The binder covers a patch of the bacterial transcription elongation factor GreA made mostly of strands and loops. This surface includes an acidic loop carrying a phenylalanine, a cluster of hydrophobic side chains near an arginine, and a proline-glycine turn.

Target sequence: MTQPNYLTPEGEAKLNAELQELKGPKREELSKRLRSAIQMGDLSENADYHKAKEDQGFLEGRIQELEAILRNAIIIQETKSSGVIFIGSHVTIQEDTFDPETYHLVGPTEADPRQGRISYESPIGRALMDKKVGDVAEAETPGGKIKFKILKIE

The starting design is an 84-residue minibinder that meets this surface with its second and third helices.

Starting sequence: MDEFDRLFEEIARLMAEFRASDDRDEKIAIAKRLRPVLKRLLRALLEEMEAAGDMSPREKARYQRRRKLVAESHREIMIWTLEL

The predicted pose of the binder on its target:
Amino acid sequence: MTQPNYLTPEGEAKLNAELQELKGPKREELSKRLRSAIQMGDLSENADYHKAKEDQGFLEGRIQELEAILRNAIIIQETKSSGVIFIGSHVTIQEDTFDPETYHLVGPTEADPRQGRISYESPIGRALMDKKVGDVAEAETPGGKIKFKILKIE
Amino acid sequence: MDEFDRLFEEIARLMAEFRASDDRDEKIAIAKRLRPVLKRLLRALLEEMEAAGDMSPREKARYQRRRKLVAESHREIMIWTLEL
């Protein structure tokens, strides 16, 4: 039994769109390549056939991965009424007296710290979960403990 | 040399070492050294601003440049830490 995958509505939509692209146009294109290669004869030495089979393996593997993620997904609605940090929150935090920074708390598949998105599974993301404005969160990072004050939750 | 110049030079050296390193453990150690230096410089900058009262345009520009260095250095280290 696998753990739930928490996704934002936008994240779910992106994964669904990729899945439909793979199951539709990409799978059809690949089927055409395979049929064409088969019609050309000796399959054991046909480079086009072997490449197409390799691509088929990657395609079907990705489809299976996406289906598993989506099957176990719990869609988290972004809400501004909770007052508590949760998946989907935009959180403004401050380490000591340094300038505050705002992060969007998202799932691991959506994380990109340079774009302001941090994973709820990261040390910092875990430390922020369930905190309220005014709380101090402490994250255990490879470089040591870092403390943040929660200034704003949107 | 005053405390600002010393701290600026130390931050510049440590940031250069941080950016040049490809070793994860080395970068972690450098970041650990950088945080207290950045904090000390920021504290000194805030104290100077409070003591000055009205700043001339030149003094204000210098303060803003120094404050920006601290903020950018801290943000760079933070982003790298988040990518771990």

Every structure and binding outcome described here is predicted by computation, and none is measured. Each trial makes one or more substitutions in the running best, which at first is the starting design.

## Trial 1: A44V

Binder A44, on helix 2, has no lasting contact with the target. Variant A44V gives parity in predicted affinity, so the running best is unchanged. V44 makes no steady contact either, which probably explains why the extra bulk matters little.

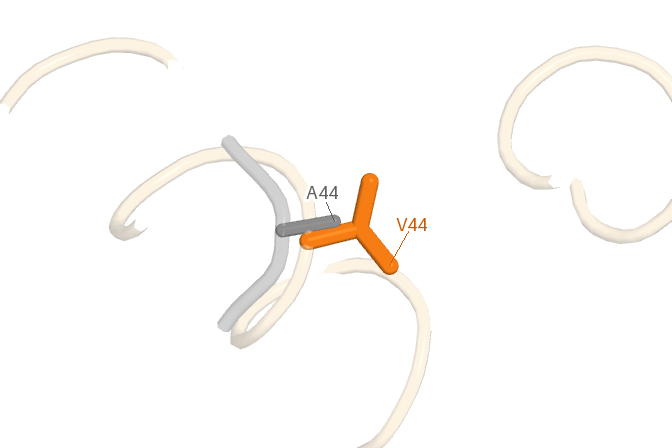
A44V, with no target residue near enough to draw; close-ups show the old side chain in gray, the new one in orange and target residues in blue. Only one of the repeated predictions is pictured each time, with dashes for its possible hydrogen bonds; some don't hold up in repeat predictions, and the text doesn't count them.

## Trial 2: A71Y

Binder A71, on helix 3, grazes target D99. With A71Y, the resulting design is a looser predicted binder than the running best and is set aside. Y71 lies against target F98 and D99, but binder K39 loses its packing against target D96, and binder M78 leaves target F148. The large ring may make its own contacts at the expense of the surrounding fit.

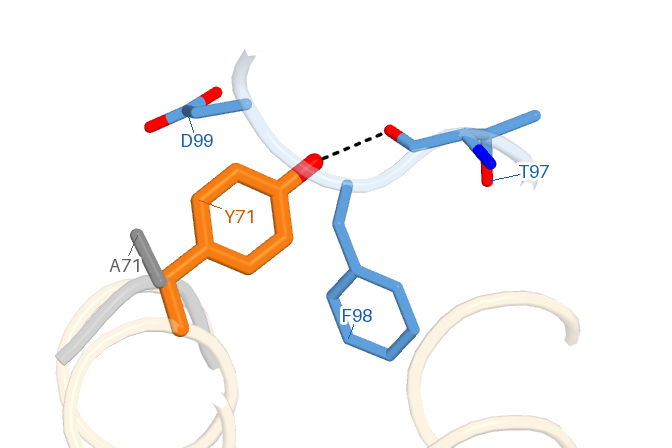
A71Y with target T97, F98 and D99.

## Trial 3: L82G

Binder L82, near the end of helix 3, nestles among target Y103, P113, I118 and I124. Relative to the running best, L82G is predicted to bind worse and is dropped.

G82 only skims target S122, P123, I124 and T141. Binder H74 and I79 gain packing against target E95 and P113, respectively, while binder E83 loses its salt bridge to target R114. Glycine probably leaves the hydrophobic cluster unfilled, and may also loosen the helix.

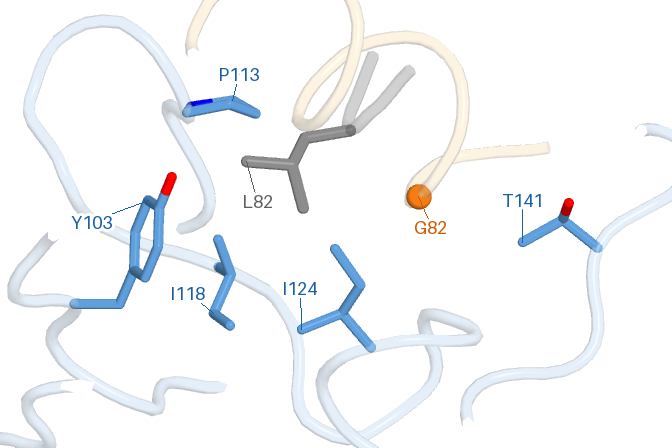
L82G with target Y103, P113, I118, I124 and T141.

## Trial 4: R35W

Binder R35, on helix 2, forms a salt bridge with target E95 and leans on target I146. Introducing R35W is expected to lower binding sharply, so arginine stays. W35 touches both target residues but cannot pair charges with E95. Packing is also lost between binder K39 and target D96, and between binder V70 and target F98. The site appears to suit a flexible chain with a positive tip.

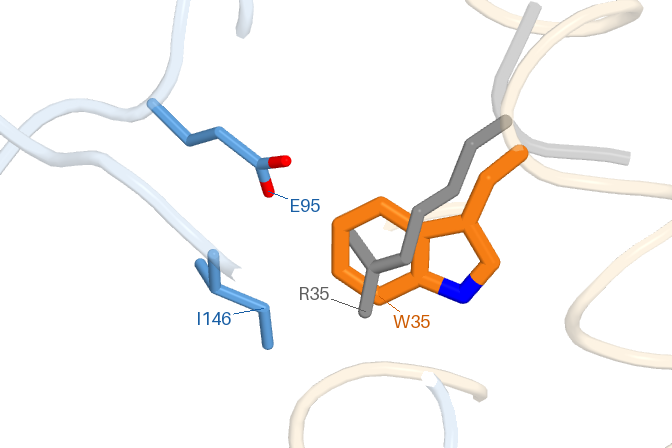
R35W with target E95 and I146.

## Trial 5: R35I+R75D+I79D

Binder R35 contacts target E95 and I146. On helix 3, binder R75 forms a salt bridge with target E101, and binder I79 rests against target R114. Variant R35I+R75D+I79D shows a large loss in predicted affinity and is discarded.

The binder cannot be placed reliably, so its new contacts are unknown. Removing salt bridges and adding negative charge opposite an acidic surface is a plausible cause, though no single substitution can be blamed.

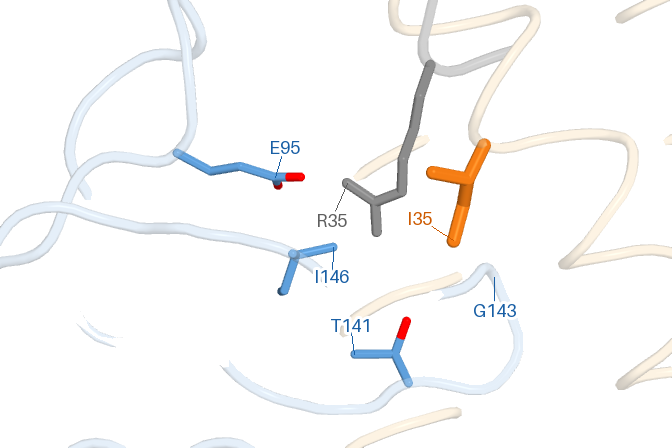
R35I with target E95, T141, G143 and I146.

## Trial 6: K32S

Binder K32, on helix 2, lies against target G143. K32S yields a binder modelled to be about as tight as the running best, and it is not kept. S32 hydrogen-bonds to the backbone of target G143, and binder H74 gains packing against target E95. One modest contact seems to stand in for another.

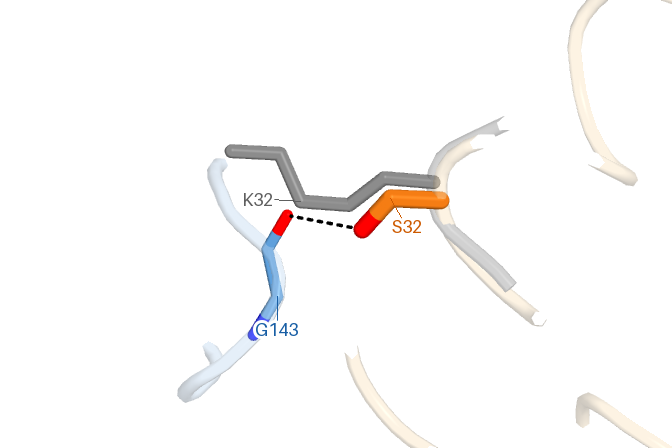
K32S with target G143.

## Trial 7: W80M

Binder W80, on helix 3, makes no persistent contact with the target. Relative to the running best, W80M is predicted to bind far better, and it becomes the new running best.

M80 also has no steady target contact, and the changes appear elsewhere. Binder L42 gains packing against target D96 as binder K39 loses it. Binder M78 moves from target F148 to I146, and the salt bridge with target R114 passes from binder E83 to E76. Removing the bulky ring may let the helices settle differently, but the contacts do not directly explain so large a gain.

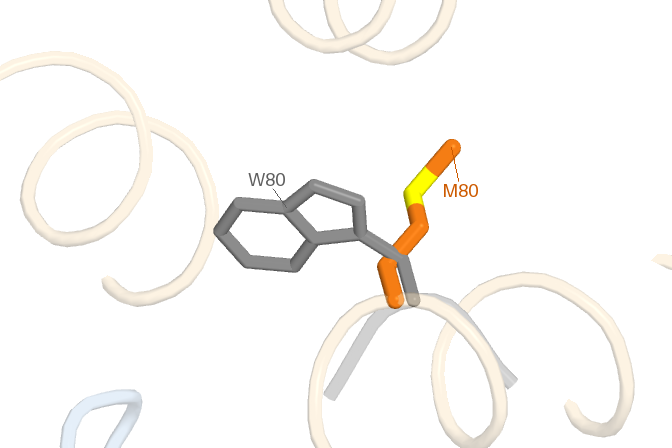
W80M, with no target residue close enough to draw.

## Trial 8: A71S

Binder A71 now sits against target D99. Introducing A71S leaves predicted binding about the same, and alanine is retained. S71 hydrogen-bonds to target D99. A small polar group seems to fit where tyrosine does not, although its bond may only repay the cost of displacing water.

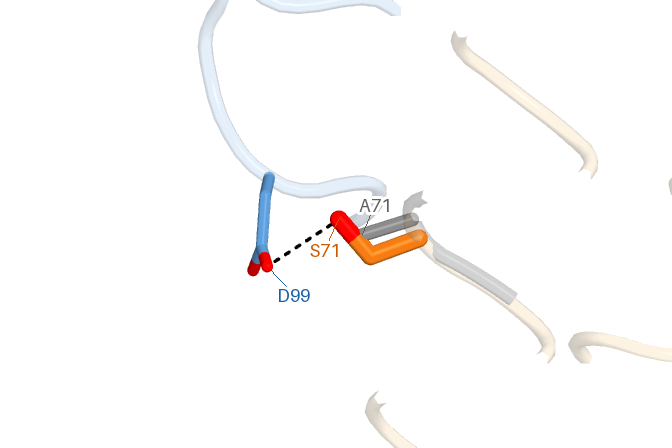
A71S with target D99.

## Trial 9: R19Y+K39H+R67H

Binder R19, on helix 1, is close to the like charge of target R114. Binder K39, on helix 2, brushes target E95 and D96, and binder R67, on helix 3, forms a salt bridge with target D99. Variant R19Y+K39H+R67H brings a gain in predicted affinity and is carried forward with W80M.

Y19 hydrogen-bonds to target R114, and H67 to target D99. Binder H39 hydrogen-bonds to target E95 and D96 while fitting against D96 and F98. A closer fit to the acidic loop or relief of charge repulsion could contribute, but this trial does not separate them.

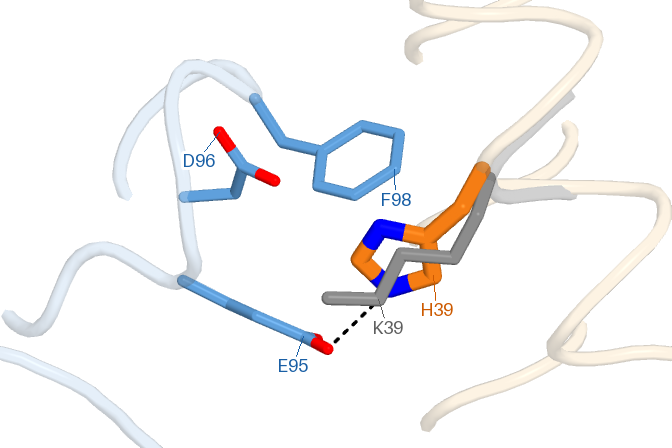
K39H with target E95, D96 and F98.

## Trial 10: R35V+L42H+L84E

Binder R35 still engages target E95 and I146. Binder L42, on helix 2, contacts target D96 and F98, and the binder's terminal L84 rests on target P142. R35V+L42H+L84E produces a far looser predicted binder than the running best and is rejected.

No trustworthy arrangement of the complex emerges. Losing the salt bridge to target E95 would fit the other results at position 35, but the two leucine replacements could also be costly.

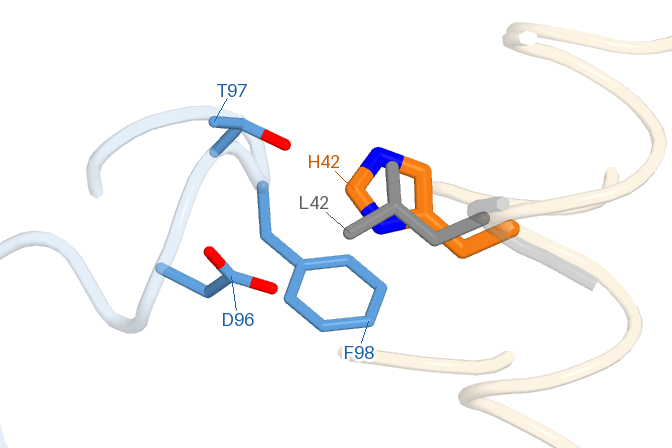
L42H with target D96, T97 and F98.

## Trial 11: L42F+L46A+L84R

Binder L42 contacts target D96 and F98, binder L46 lightly touches target T97 from a turn further along helix 2, and binder L84 meets target P142. Relative to the running best, L42F+L46A+L84R is predicted to bind far worse, so the leucines remain.

F42 lies against target T97 and F98, A46 has no stable target contact, and R84 only grazes target P123. Poorer hydrophobic fit at either end of the interface may be responsible, with each substitution's share unresolved.

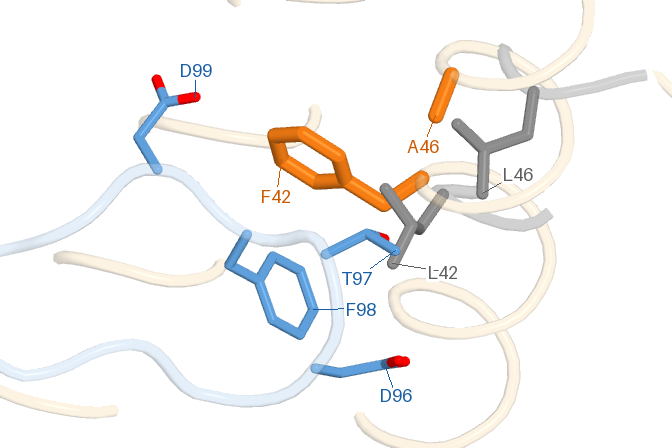
L42F+L46A with target D96, T97, F98 and D99.

## Trial 12: Y19R+H39F+V70T

Binder Y19 hydrogen-bonds to target R114, and binder H39 to target E95 and D96. Both H39 and binder V70, on helix 3, touch target F98. Introducing Y19R+H39F+V70T is expected to leave binding intact, and the running best stands.

R19 has no steady target partner, but binder E83 regains its salt bridge with target R114. F39 covers target E95, D96 and F98, and T70 keeps the contact with target F98. A ring's shape may matter more than hydrogen bonding at position 39, although opposing effects could be cancelling.

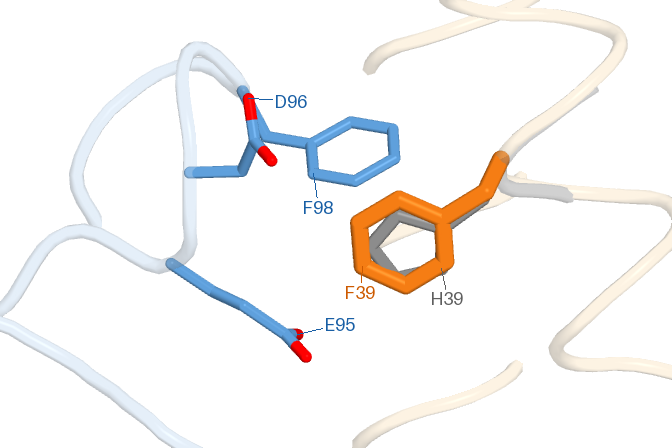
H39F with target E95, D96 and F98.

## Trial 13: K32F

Binder K32 rests against target G143. Variant K32F comes out at parity in predicted affinity and is not adopted. F32 makes only glancing contact with target G143 and G144, while binder H74 adds packing against target E95. Together with K32S, this suggests that the turn asks little of this side chain.

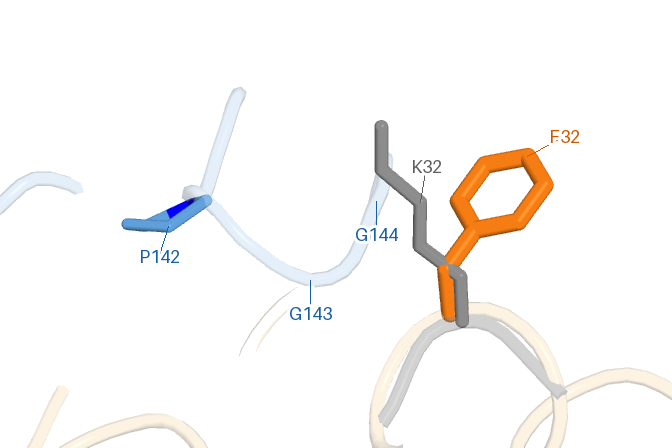
K32F with target P142, G143 and G144.

## Trial 14: L42K

Binder L42 fits against target D96 and F98. With L42K, the binder is computed to be looser than the running best, and leucine stays. K42 touches target T97 and F98 and hydrogen-bonds to the T97 backbone. Although the loop is acidic, this spot probably prefers a nonpolar side chain, since partly burying a charge beside target F98 can cost more than a hydrogen bond returns.

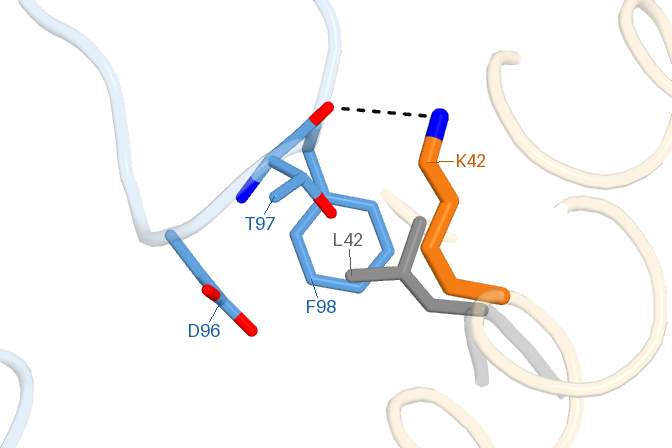
L42K with target D96, T97 and F98.

## Trial 15: A71T

In the running best, binder A71 just reaches target D99. By comparison, A71T is predicted to bind about the same and is not carried forward. T71 presses against target D99 and hydrogen-bonds to it, but binder R75 and L82 lose packing against target E101 and Y103, respectively. The local gain may be offset by these losses along helix 3.

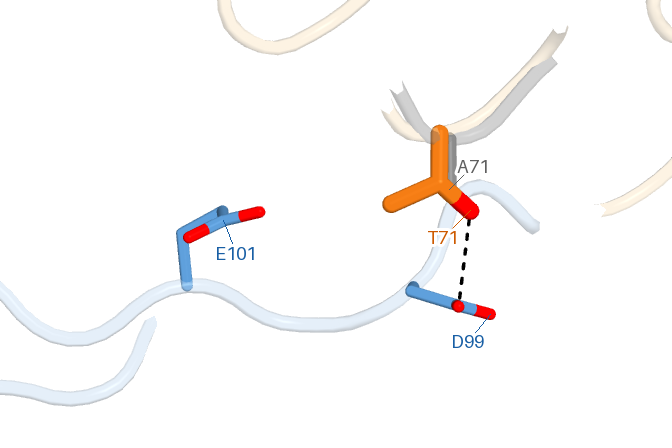
A71T with target D99 and E101.

## Trial 16: I28P

Binder I28, early in helix 2, contacts target P142. Introducing I28P leaves modelled binding essentially intact, and the running best is unchanged. P28 keeps the same contact. Proline often disrupts helices, but is probably tolerated here because it sits near the start of one.

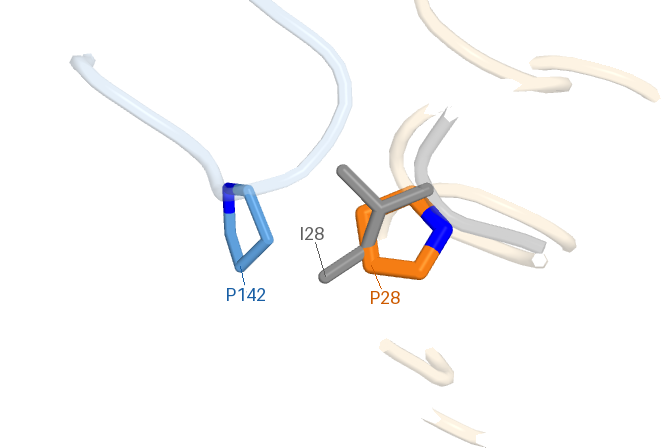
I28P with target P142.

## Trial 17: H39N+R75N+L82N

Binder H39 engages target E95, D96 and F98, binder R75 lies along target E101, and binder L82 sits among target Y103, P113, I118 and I124. Variant H39N+R75N+L82N gives a large loss in predicted affinity and is dropped.

The modelled placement is too uncertain to assign contacts. A polar asparagine would be a poor match for the hydrophobic cluster, in line with L82G, but the other substitutions may contribute too.

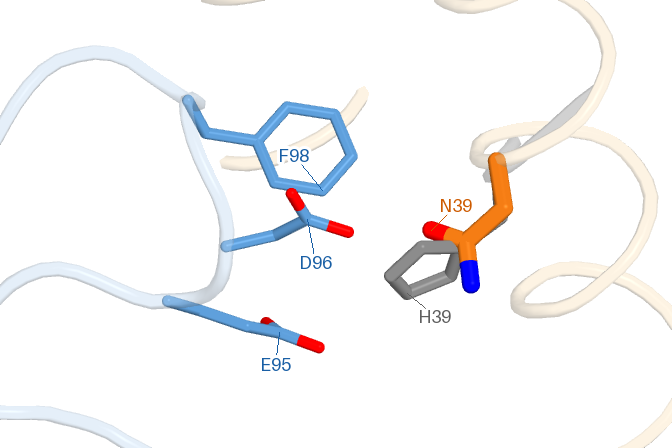
H39N with target E95, D96 and F98, shown with the variant laid onto the earlier design's pose.

## Trial 18: Y19R

Binder Y19 hydrogen-bonds to target R114. Y19R, now evaluated alone, yields a binder predicted to be about as tight as the running best, so tyrosine stays. R19 makes no lasting target contact, and binder R75 loses its packing against target E101. The tyrosine's hydrogen bond appears dispensable, which points to K39H, R67H or both as the likelier source of the gain in trial 9.

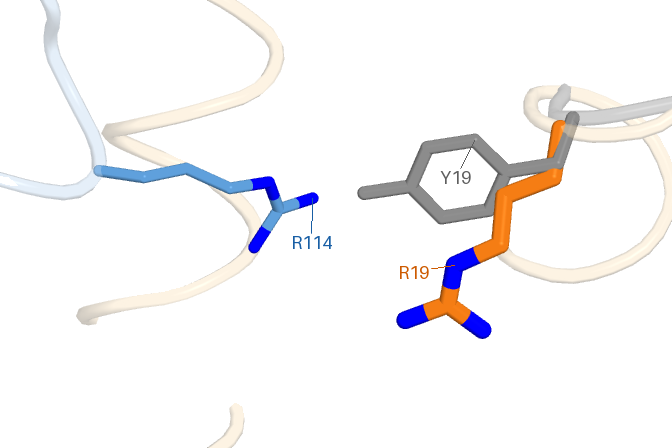
Y19R with target R114.

## The overall best

The best design is R19Y+K39H+R67H+W80M, built from trials 7 and 9. It is predicted to bind far better than the start, and its interface is modelled with confidence.

Final sequence: MDEFDRLFEEIARLMAEFYASDDRDEKIAIAKRLRPVLHRLLRALLEEMEAAGDMSPREKARYQRRHKLVAESHREIMIMTLEL

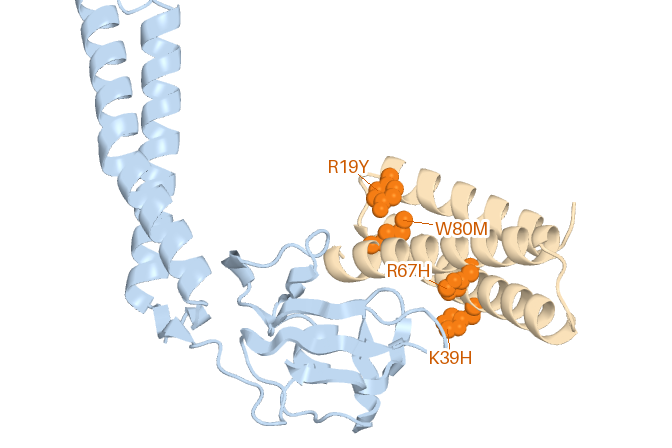
The final complex, with the target in pale blue, the binder in pale orange and the side chains of R19Y+K39H+R67H+W80M as orange spheres.

## What GreA wants from a binder

Along helix 2, the predictions favor arginine at binder position 35, pairing with target E95 and lying against I146. Target F98 is surrounded by binder L38, H39, L42, V70 and H74. Leucine is preferred to lysine at 42, and a ring appears to suit 39, though that evidence comes from combined substitutions.

Along helix 3, they favor a hydrophobic side chain such as leucine at 82, filling the space among target Y103, P113, I118 and I124. Position 71 accepts small residues, and methionine is strongly preferred to tryptophan at 80 despite making no steady target contact. Elsewhere, binder positions 19, 28, 32 and 44 tolerate the replacements tried, and an added hydrogen bond alone brings no clear predicted benefit.

The predictions argue against replacing binder R35, removing the side chain of L82, putting a positive charge at 42 or crowding 71 with a large ring. They also disfavor combinations that strip several charged and hydrophobic contacts at once.